Mutations in a nanobody directed at a Halomonas DUF2835 domain-containing protein

Target, the DUF2835 domain-containing protein from Halomonas: MHSIDVILHLSVTECLAYYEGRYDNVRARSVDGRWVVFPAHAVQRVVGHEGVHGVFRITFTDQGRFHHIVPLNRY

Starting nanobody, numbered sequentially along the chain: QVQLVESGGGLVQPGGRLRLSCAASGFTSTILAMQWYRQSPGTERELVAAITSNGGYTDYGDSVKGRFTISRDNAKTTVYLEMNSLKPEDTATYYCSAFDDDRDYWGRGTQVTVSS

Computed backbone of the complex, before any changes:
């Protein structure tokens, strides 16, 4: 298992586009500035009333598959 | 336009302290995070510390945890790196960086040398 901490800043409209299946993946910046791609269904696990805003820890398997997402710092 | 200007580098003895500053100006976009990186000749650039603009979430490279502290001022225009218990292996050029949703921005760097 490997983790990376990403910054998400997604509006309700952007979250709806993912929820409706318009895009399979999300591209976000890690706290250390790397670009990270993960499945759009992960957004649904952390979406709030005003979209997704904060720092989230994403865990990948050793093979690079998405495993889990948890909030670390919502704003 | 966009500028990141580092200061506070210098020569210090092992076990010493330094405080680096990075003044940011000219940004018209929302900056998501700011970082300190370092690089010695013949090595890859490595993350030292990062701080997010919202929420103030911090992260550190393994080799500096417990010794270095990143912080920023209330106006979010200057980022600091407090370096304690400095070691010869901390000798490097230290770069301030920042990113938004599109681009990375880099300072020119400041030299830190830890030597007797």
């Amino acid at each position: 298992m490997h983790s990376i901490d990403v910054i998400l800043h997604l509006s309700v409209t952007e979250c709806l586009a993912y929820y409706e299946g318009r895009y399979d993946n999300v591209r976000a910046r890690s706290v250390d500035g790397r670009w990270v791609v993960f499945p759009a269904h992960a957004v649904q696990r952390v979406v709030g009333h005003e979209g997704v805003h904060g720092v989230f820890r994403i865990t990948f398997t050793d093979q690079g598959r998405f495993h889990h997402i948890v909030p670390l710092n919502r704003y | 336009q966009v500028q990141l200007v580092e200061s506070g580098g210098g020569l210090v003895q092992p076990g010493g302290r330094l405080r680096l500053s990075c003044a940011a100006s000219g940004f018209t976009s929302t900056i998501l995070a700011m970082q300190w990186y370092r690089q010695s000749p013949g090595t890859e650039r490595e993350l030292v510390a990062a701080i997010t603009s919202n929420g103030g979430y911090t992260d550190y490279g393994d080799s500096v945890k417990g010794r270095f502290t990143i912080s920023r001022d209330n106006a979010k225009t200057t980022v600091y790196l407090e370096m304690n218990s400095l070691k010869p292996e901390d000798t490097a050029t230290y770069y301030c960086s920042a990113f938004d949703d599109d681009r990375d921005y880099w300072g020119r760097g400041t030299q830190v040398t830890v030597s007797s």

All structures, rankings and effects on binding described here were predicted by computation, not measured.

The first candidate, L32Y, ranked lower than the starting design. The binder's Leu32, in CDR1, had only grazed target Ile7 and Arg29, whereas tyrosine packed against Ile7 and His9. Elsewhere, binder Tyr57 gained packing with target Asp5, but binder Phe99 lost touch with target Val31. The larger ring may have unsettled its neighbours, and the starting design remained the incumbent.

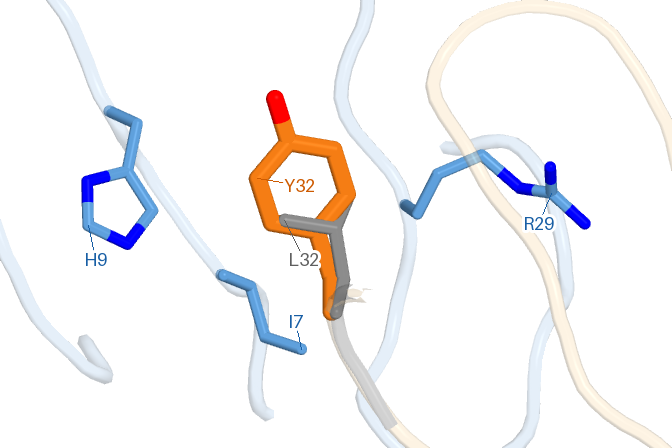
L32Y beside target Ile7, His9 and Arg29, with the old side chain in gray, the new one in orange and target residues in blue. The close-ups each come from a single predicted structure, whose polar contacts are dashed; only those that persist from model to model count as bonds in the text.

D104Y ranked far lower. Asp104, in the binder's CDR3, had formed a salt bridge with target Arg29, which a neutral tyrosine cannot reproduce. The candidate could not be placed reliably on the target, so its own contacts were unknown.

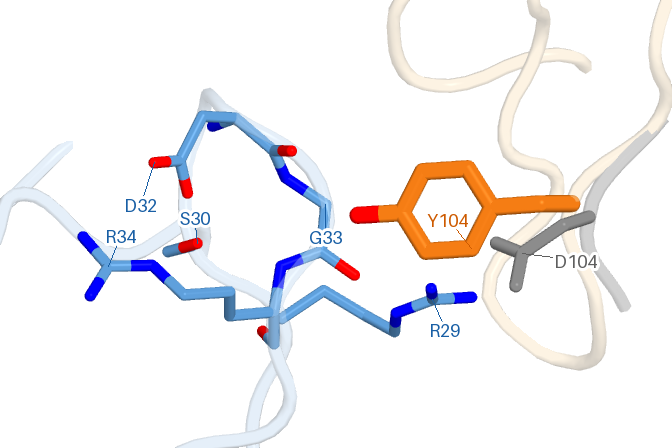
D104Y laid onto the earlier design's pose, with target Arg29, Ser30, Asp32, Gly33 and Arg34.

D104E also fell far below the incumbent, again without a dependable binding geometry. Glutamate keeps the negative charge but carries it one methylene farther from the backbone. Together, the two mutations suggested that pairing with target Arg29 required the reach of aspartate as well as its charge.

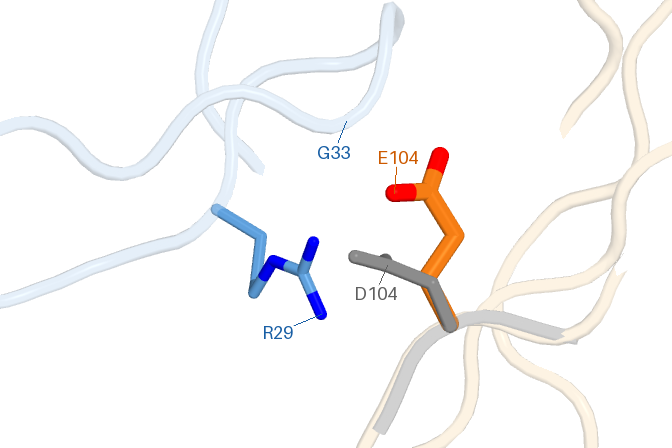
D104E laid onto the earlier design's pose, with target Arg29 and Gly33.

N54F ranked higher and became the incumbent. The binder's Asn54, in CDR2, had rested against target Tyr75; phenylalanine kept that contact and extended to His9. A flat, nonpolar ring is a natural partner for these aromatic side chains, which probably accounted for the gain.

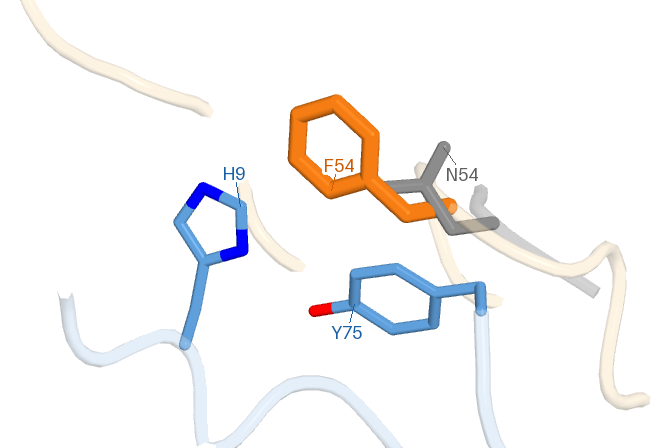
N54F with target His9 and Tyr75.

T30I/T52V/D102R ranked higher still, and all three mutations were carried forward. In CDR2, binder Thr52 had packed against target Ile7 and Val31, and valine added Val55. Exchanging a hydroxyl for a methyl group suits such aliphatic surroundings. Binder position 30 only brushed target His9, and position 102 only brushed Arg29 and Trp35, both before and after. T52V thus offered the clearest structural explanation, but its contribution was not isolated.

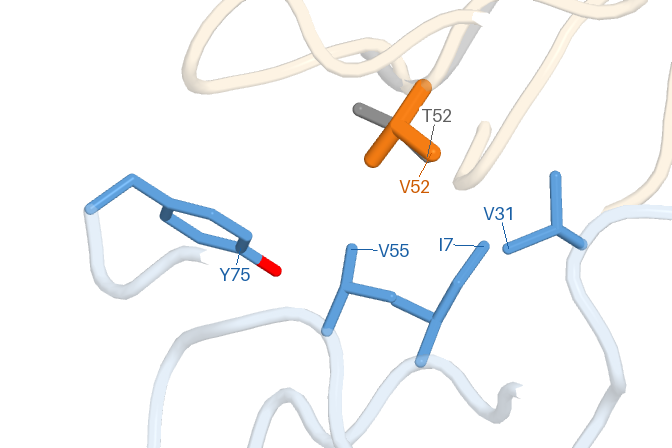
T52V with target Ile7, Val31, Val55 and Tyr75.

D59N ranked about level with the incumbent and was not retained. At this CDR2 position, aspartate and asparagine alike made only marginal contact with target Val31, so the charge appeared to matter little.

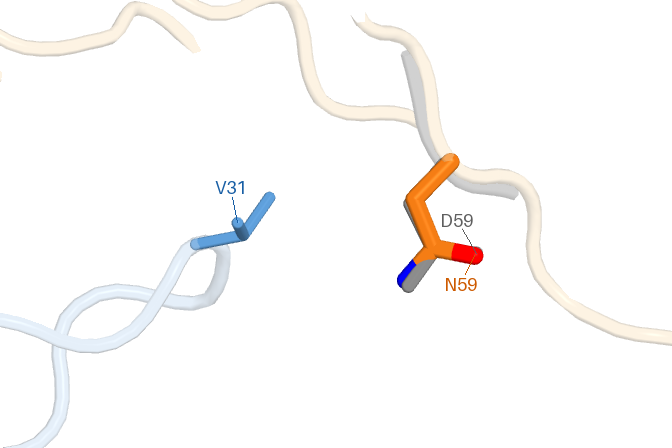
D59N with target Val31.

L32F/A50L/Y57V ranked far lower and yielded no trustworthy complex. In the incumbent, binder Leu32 now packed against target Ile7, His9 and Arg29, and Ala50 lay at the edge of contact with Val31. Binder Tyr57, in CDR2, hydrogen-bonded to target Asp5 and covered Val31, Val55, Leu72 and Asn73. Valine could neither make that bond nor span that surface, and the other two mutations may have crowded the interface, but their effects could not be separated.

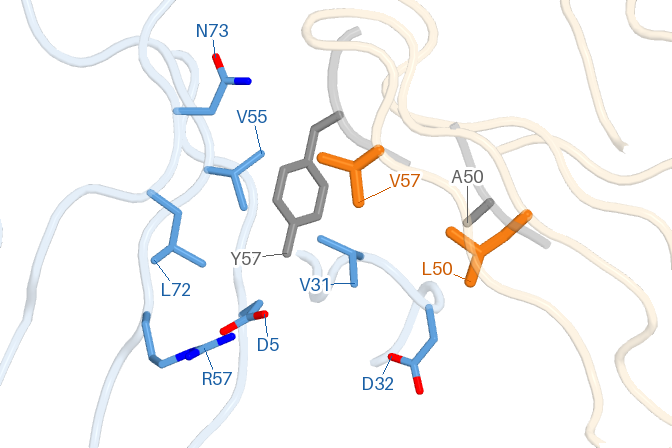
Y57V and A50L with target Asp5, Val31, Asp32, Val55, Arg57, Leu72 and Asn73.

With L32F/F54H/R103Y, the ranking again dropped steeply. The binder's Phe32 retained target Ile7 and Arg29, and its His54 retained Tyr75, but neither packed against His9 as its predecessor had. In CDR3, the backbone hydrogen bond from binder Arg103 to target Arg29 gave way to a glancing contact from tyrosine. Uncovering His9 and loosening the hold on Arg29 could both have contributed.

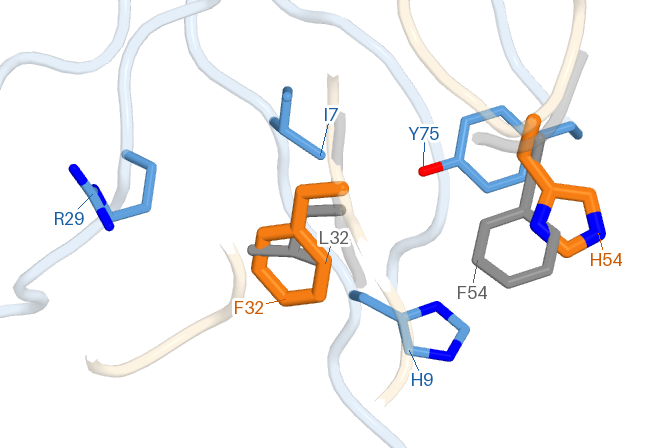
L32F and F54H with target Ile7, His9, Arg29 and Tyr75.

F54R placed far below the incumbent. Arginine still lay against target Tyr75 but gave up the His9 contact made by binder Phe54. A flexible, charged side chain seemed a poor substitute for the nonpolar ring, and in every modelled complex so far only phenylalanine at this position had engaged His9.

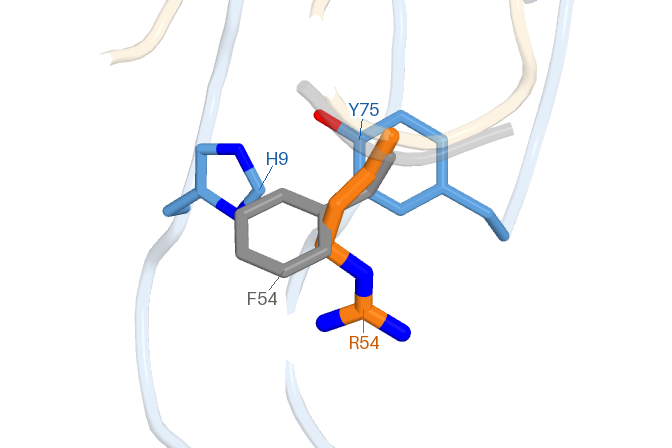
F54R with target His9 and Tyr75.

F54H/G55A/D104E ranked far lower, and its placement on the target was uncertain. It replaced the binder ring that lay on target His9 and Tyr75, added a methyl group where binder Gly55 skimmed Asn73 and Tyr75, and lengthened the acid paired with Arg29. D104E alone had been similarly damaging in the starting design, so little could be concluded about the other two mutations.

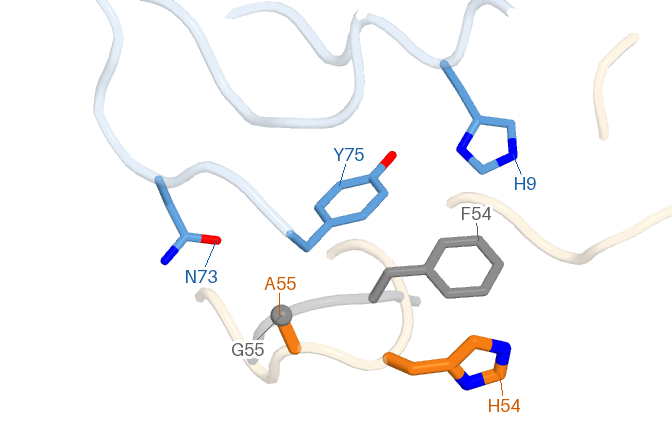
F54H and G55A laid onto the earlier design's pose, with target His9, Asn73 and Tyr75.

F99W brought a large fall in rank. The binder's Phe99, in CDR3, had packed against target Ile7, Arg29, Val31 and Gly33, of which tryptophan kept only Arg29 and Gly33. Binder Asp100 and Arg103 also lost their backbone hydrogen bonds to target Arg29, and binder Gln35 lost its packing on target Asp32. The spread of these losses suggested that the bulky indole had displaced the surrounding interface.

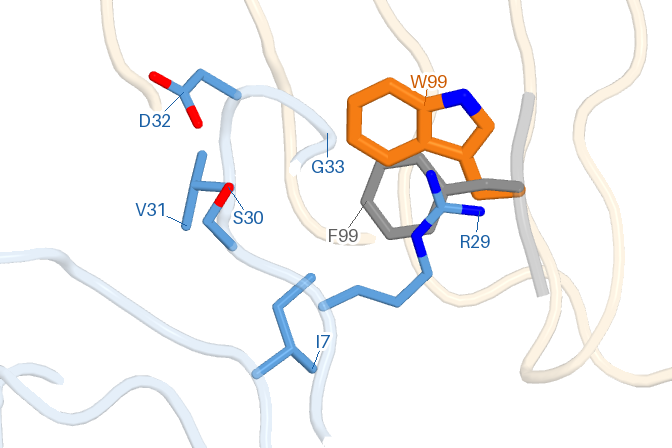
F99W with target Ile7, Arg29, Ser30, Val31, Asp32 and Gly33.

F99V ranked higher and was adopted as the new incumbent. Like tryptophan, valine kept target Arg29 and Gly33 while relinquishing Ile7 and Val31, so its direct contacts did not explain the improvement. The neighbouring hydrogen bonds survived this time, however. A compact side chain may have let CDR3 sit more comfortably against target Arg29.

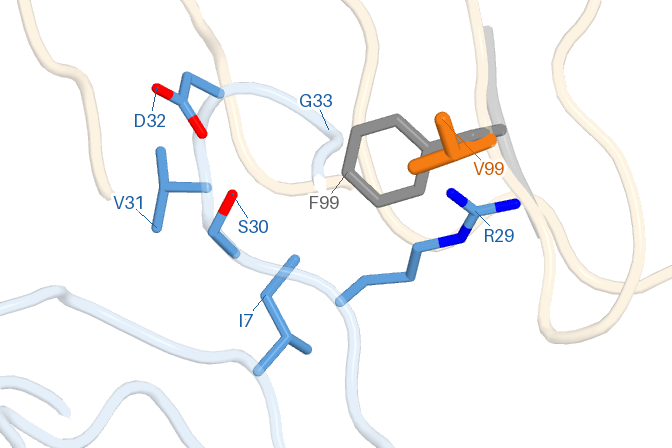
F99V with target Ile7, Arg29, Ser30, Val31, Asp32 and Gly33.

Q35A ranked far lower. The binder's Gln35 had hydrogen-bonded to the backbone of target Val31 and packed against Asp32, whereas alanine made no persistent contact. An unfavourable approach between binder Asp59 and target Asp5 also disappeared, evidently without compensating. The glutamine amide appeared to be an important anchor on this target loop.

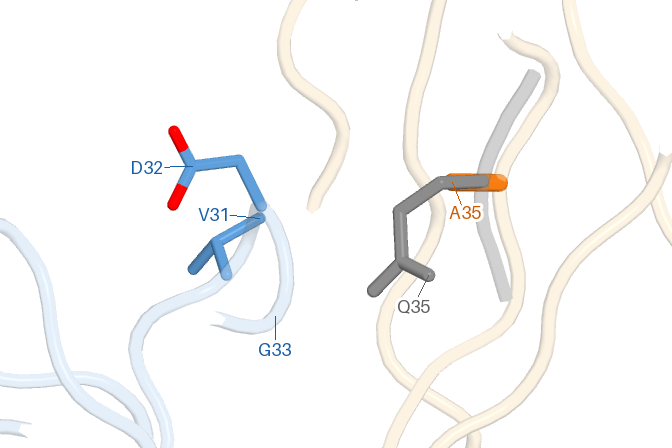
Q35A with target Val31, Asp32 and Gly33.

Y57F/D101W/R103Y came out lower than the incumbent. Binder Phe57 preserved the packing on target Val31, Val55, Leu72 and Asn73 but, lacking a hydroxyl, lost the hydrogen bond to Asp5. Binder Trp101 only skirted target Arg27 and Trp35, as aspartate had, and now also His9. Binder Tyr103 here kept the backbone hydrogen bond to target Arg29. The missing Asp5 bond was a plausible cause, although Y57F was not tested alone.

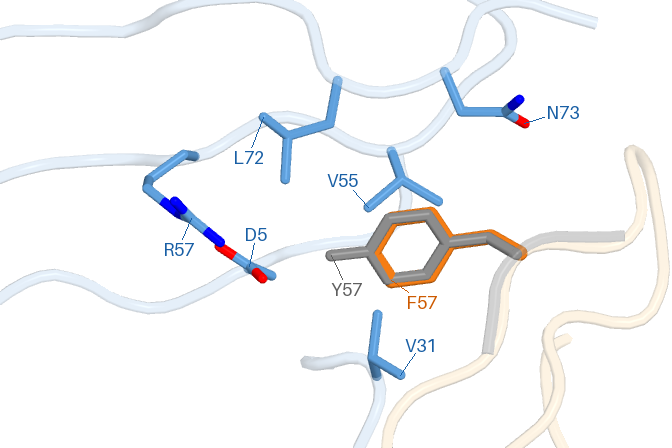
Y57F with target Asp5, Val31, Val55, Arg57, Leu72 and Asn73.

D101M left the ranking essentially unchanged and was not kept. Methionine packed against target Trp35, where the binder's Asp101 had only lightly approached Trp35 and Arg27. Although methionine is well suited to lying on an indole, this added contact brought no evident gain in predicted binding.

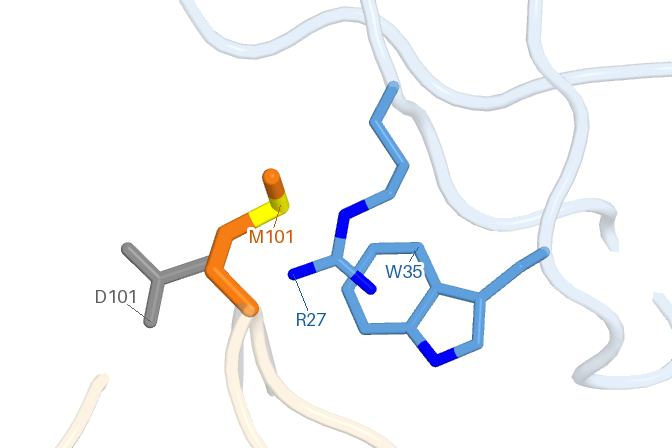
D101M with target Arg27 and Trp35.

L32P ranked far below the incumbent. Binder Leu32 had spanned target Ile7, His9 and Arg29, but proline reached only Ile7. Its short ring covers less surface and restricts the backbone, which may also have altered the shape of CDR1.

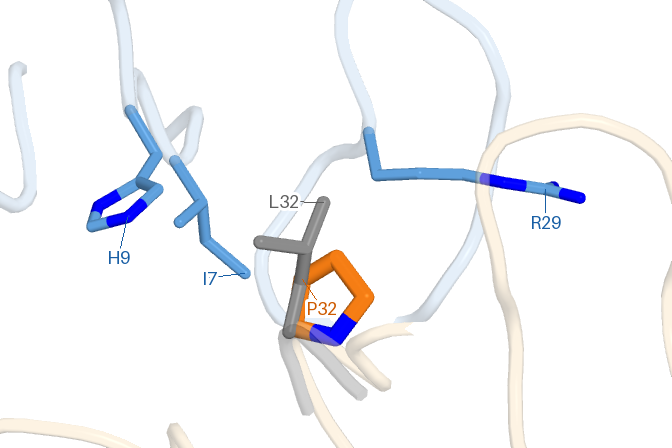
L32P with target Ile7, His9 and Arg29.

R103D ranked on a par with the incumbent, which stayed in place. Despite the charge reversal, binder position 103 kept its hydrogen bond to target Arg29. That bond uses the binder's main chain, which probably explained why the side chain's charge made so little difference.

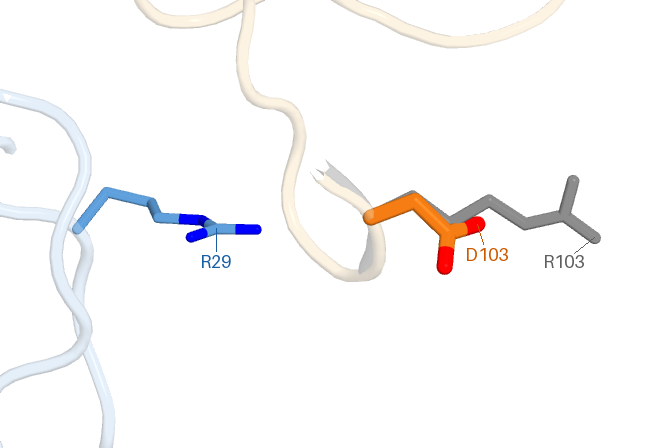
R103D with target Arg29.

The best design overall was the F99V candidate, which carried T30I/T52V/N54F/F99V/D102R. It ranked far higher than the starting nanobody, and its interface was predicted with confidence.

Final sequence: QVQLVESGGGLVQPGGRLRLSCAASGFTSIILAMQWYRQSPGTERELVAAIVSFGGYTDYGDSVKGRFTISRDNAKTTVYLEMNSLKPEDTATYYCSAVDDRRDYWGRGTQVTVSS

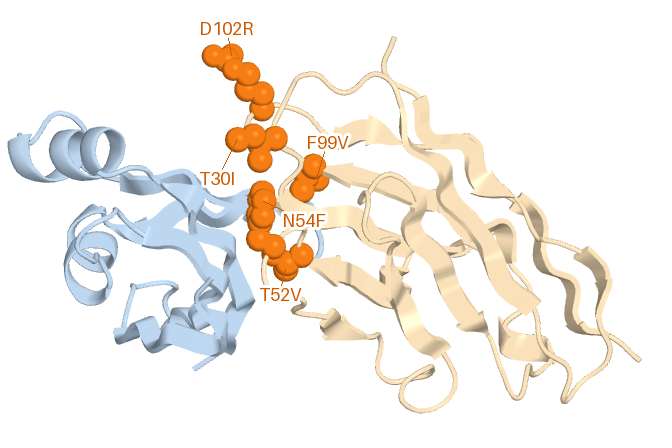
The whole final complex, with the target in pale blue, the binder in pale orange and side chains that differ from the start as orange spheres.

The predictions favoured a binder that held target Arg29 and the adjacent loop through closely fitted polar contacts. Arg29 called for a salt bridge from aspartate specifically at binder position 104, accompanied by backbone hydrogen bonds from positions 100 and 103. The backbone of target Val31 and Asp32 was held by binder Gln35 and framework Tyr37, respectively, with framework Leu47 packed against Asp32.

Around these anchors, the models preferred nonpolar side chains of the appropriate size. These were leucine at binder position 32 against target Ile7, His9 and Arg29, phenylalanine at 54 against His9 and Tyr75, and a compact valine at 99 against Arg29 and Gly33. Binder Ala50 and Val52 met the aliphatic patch around target Val31, and Tyr57 combined broad packing with a hydrogen bond to target Asp5, although the evidence for these three came only from combined mutations.

The predictions argued against lengthening binder Asp104 or replacing it with tyrosine, truncating Gln35, enlarging position 99, and placing arginine at 54 or tyrosine or proline at 32. Binder positions 59, 101 and 103 each tolerated a change of charge, but none of those changes improved predicted binding.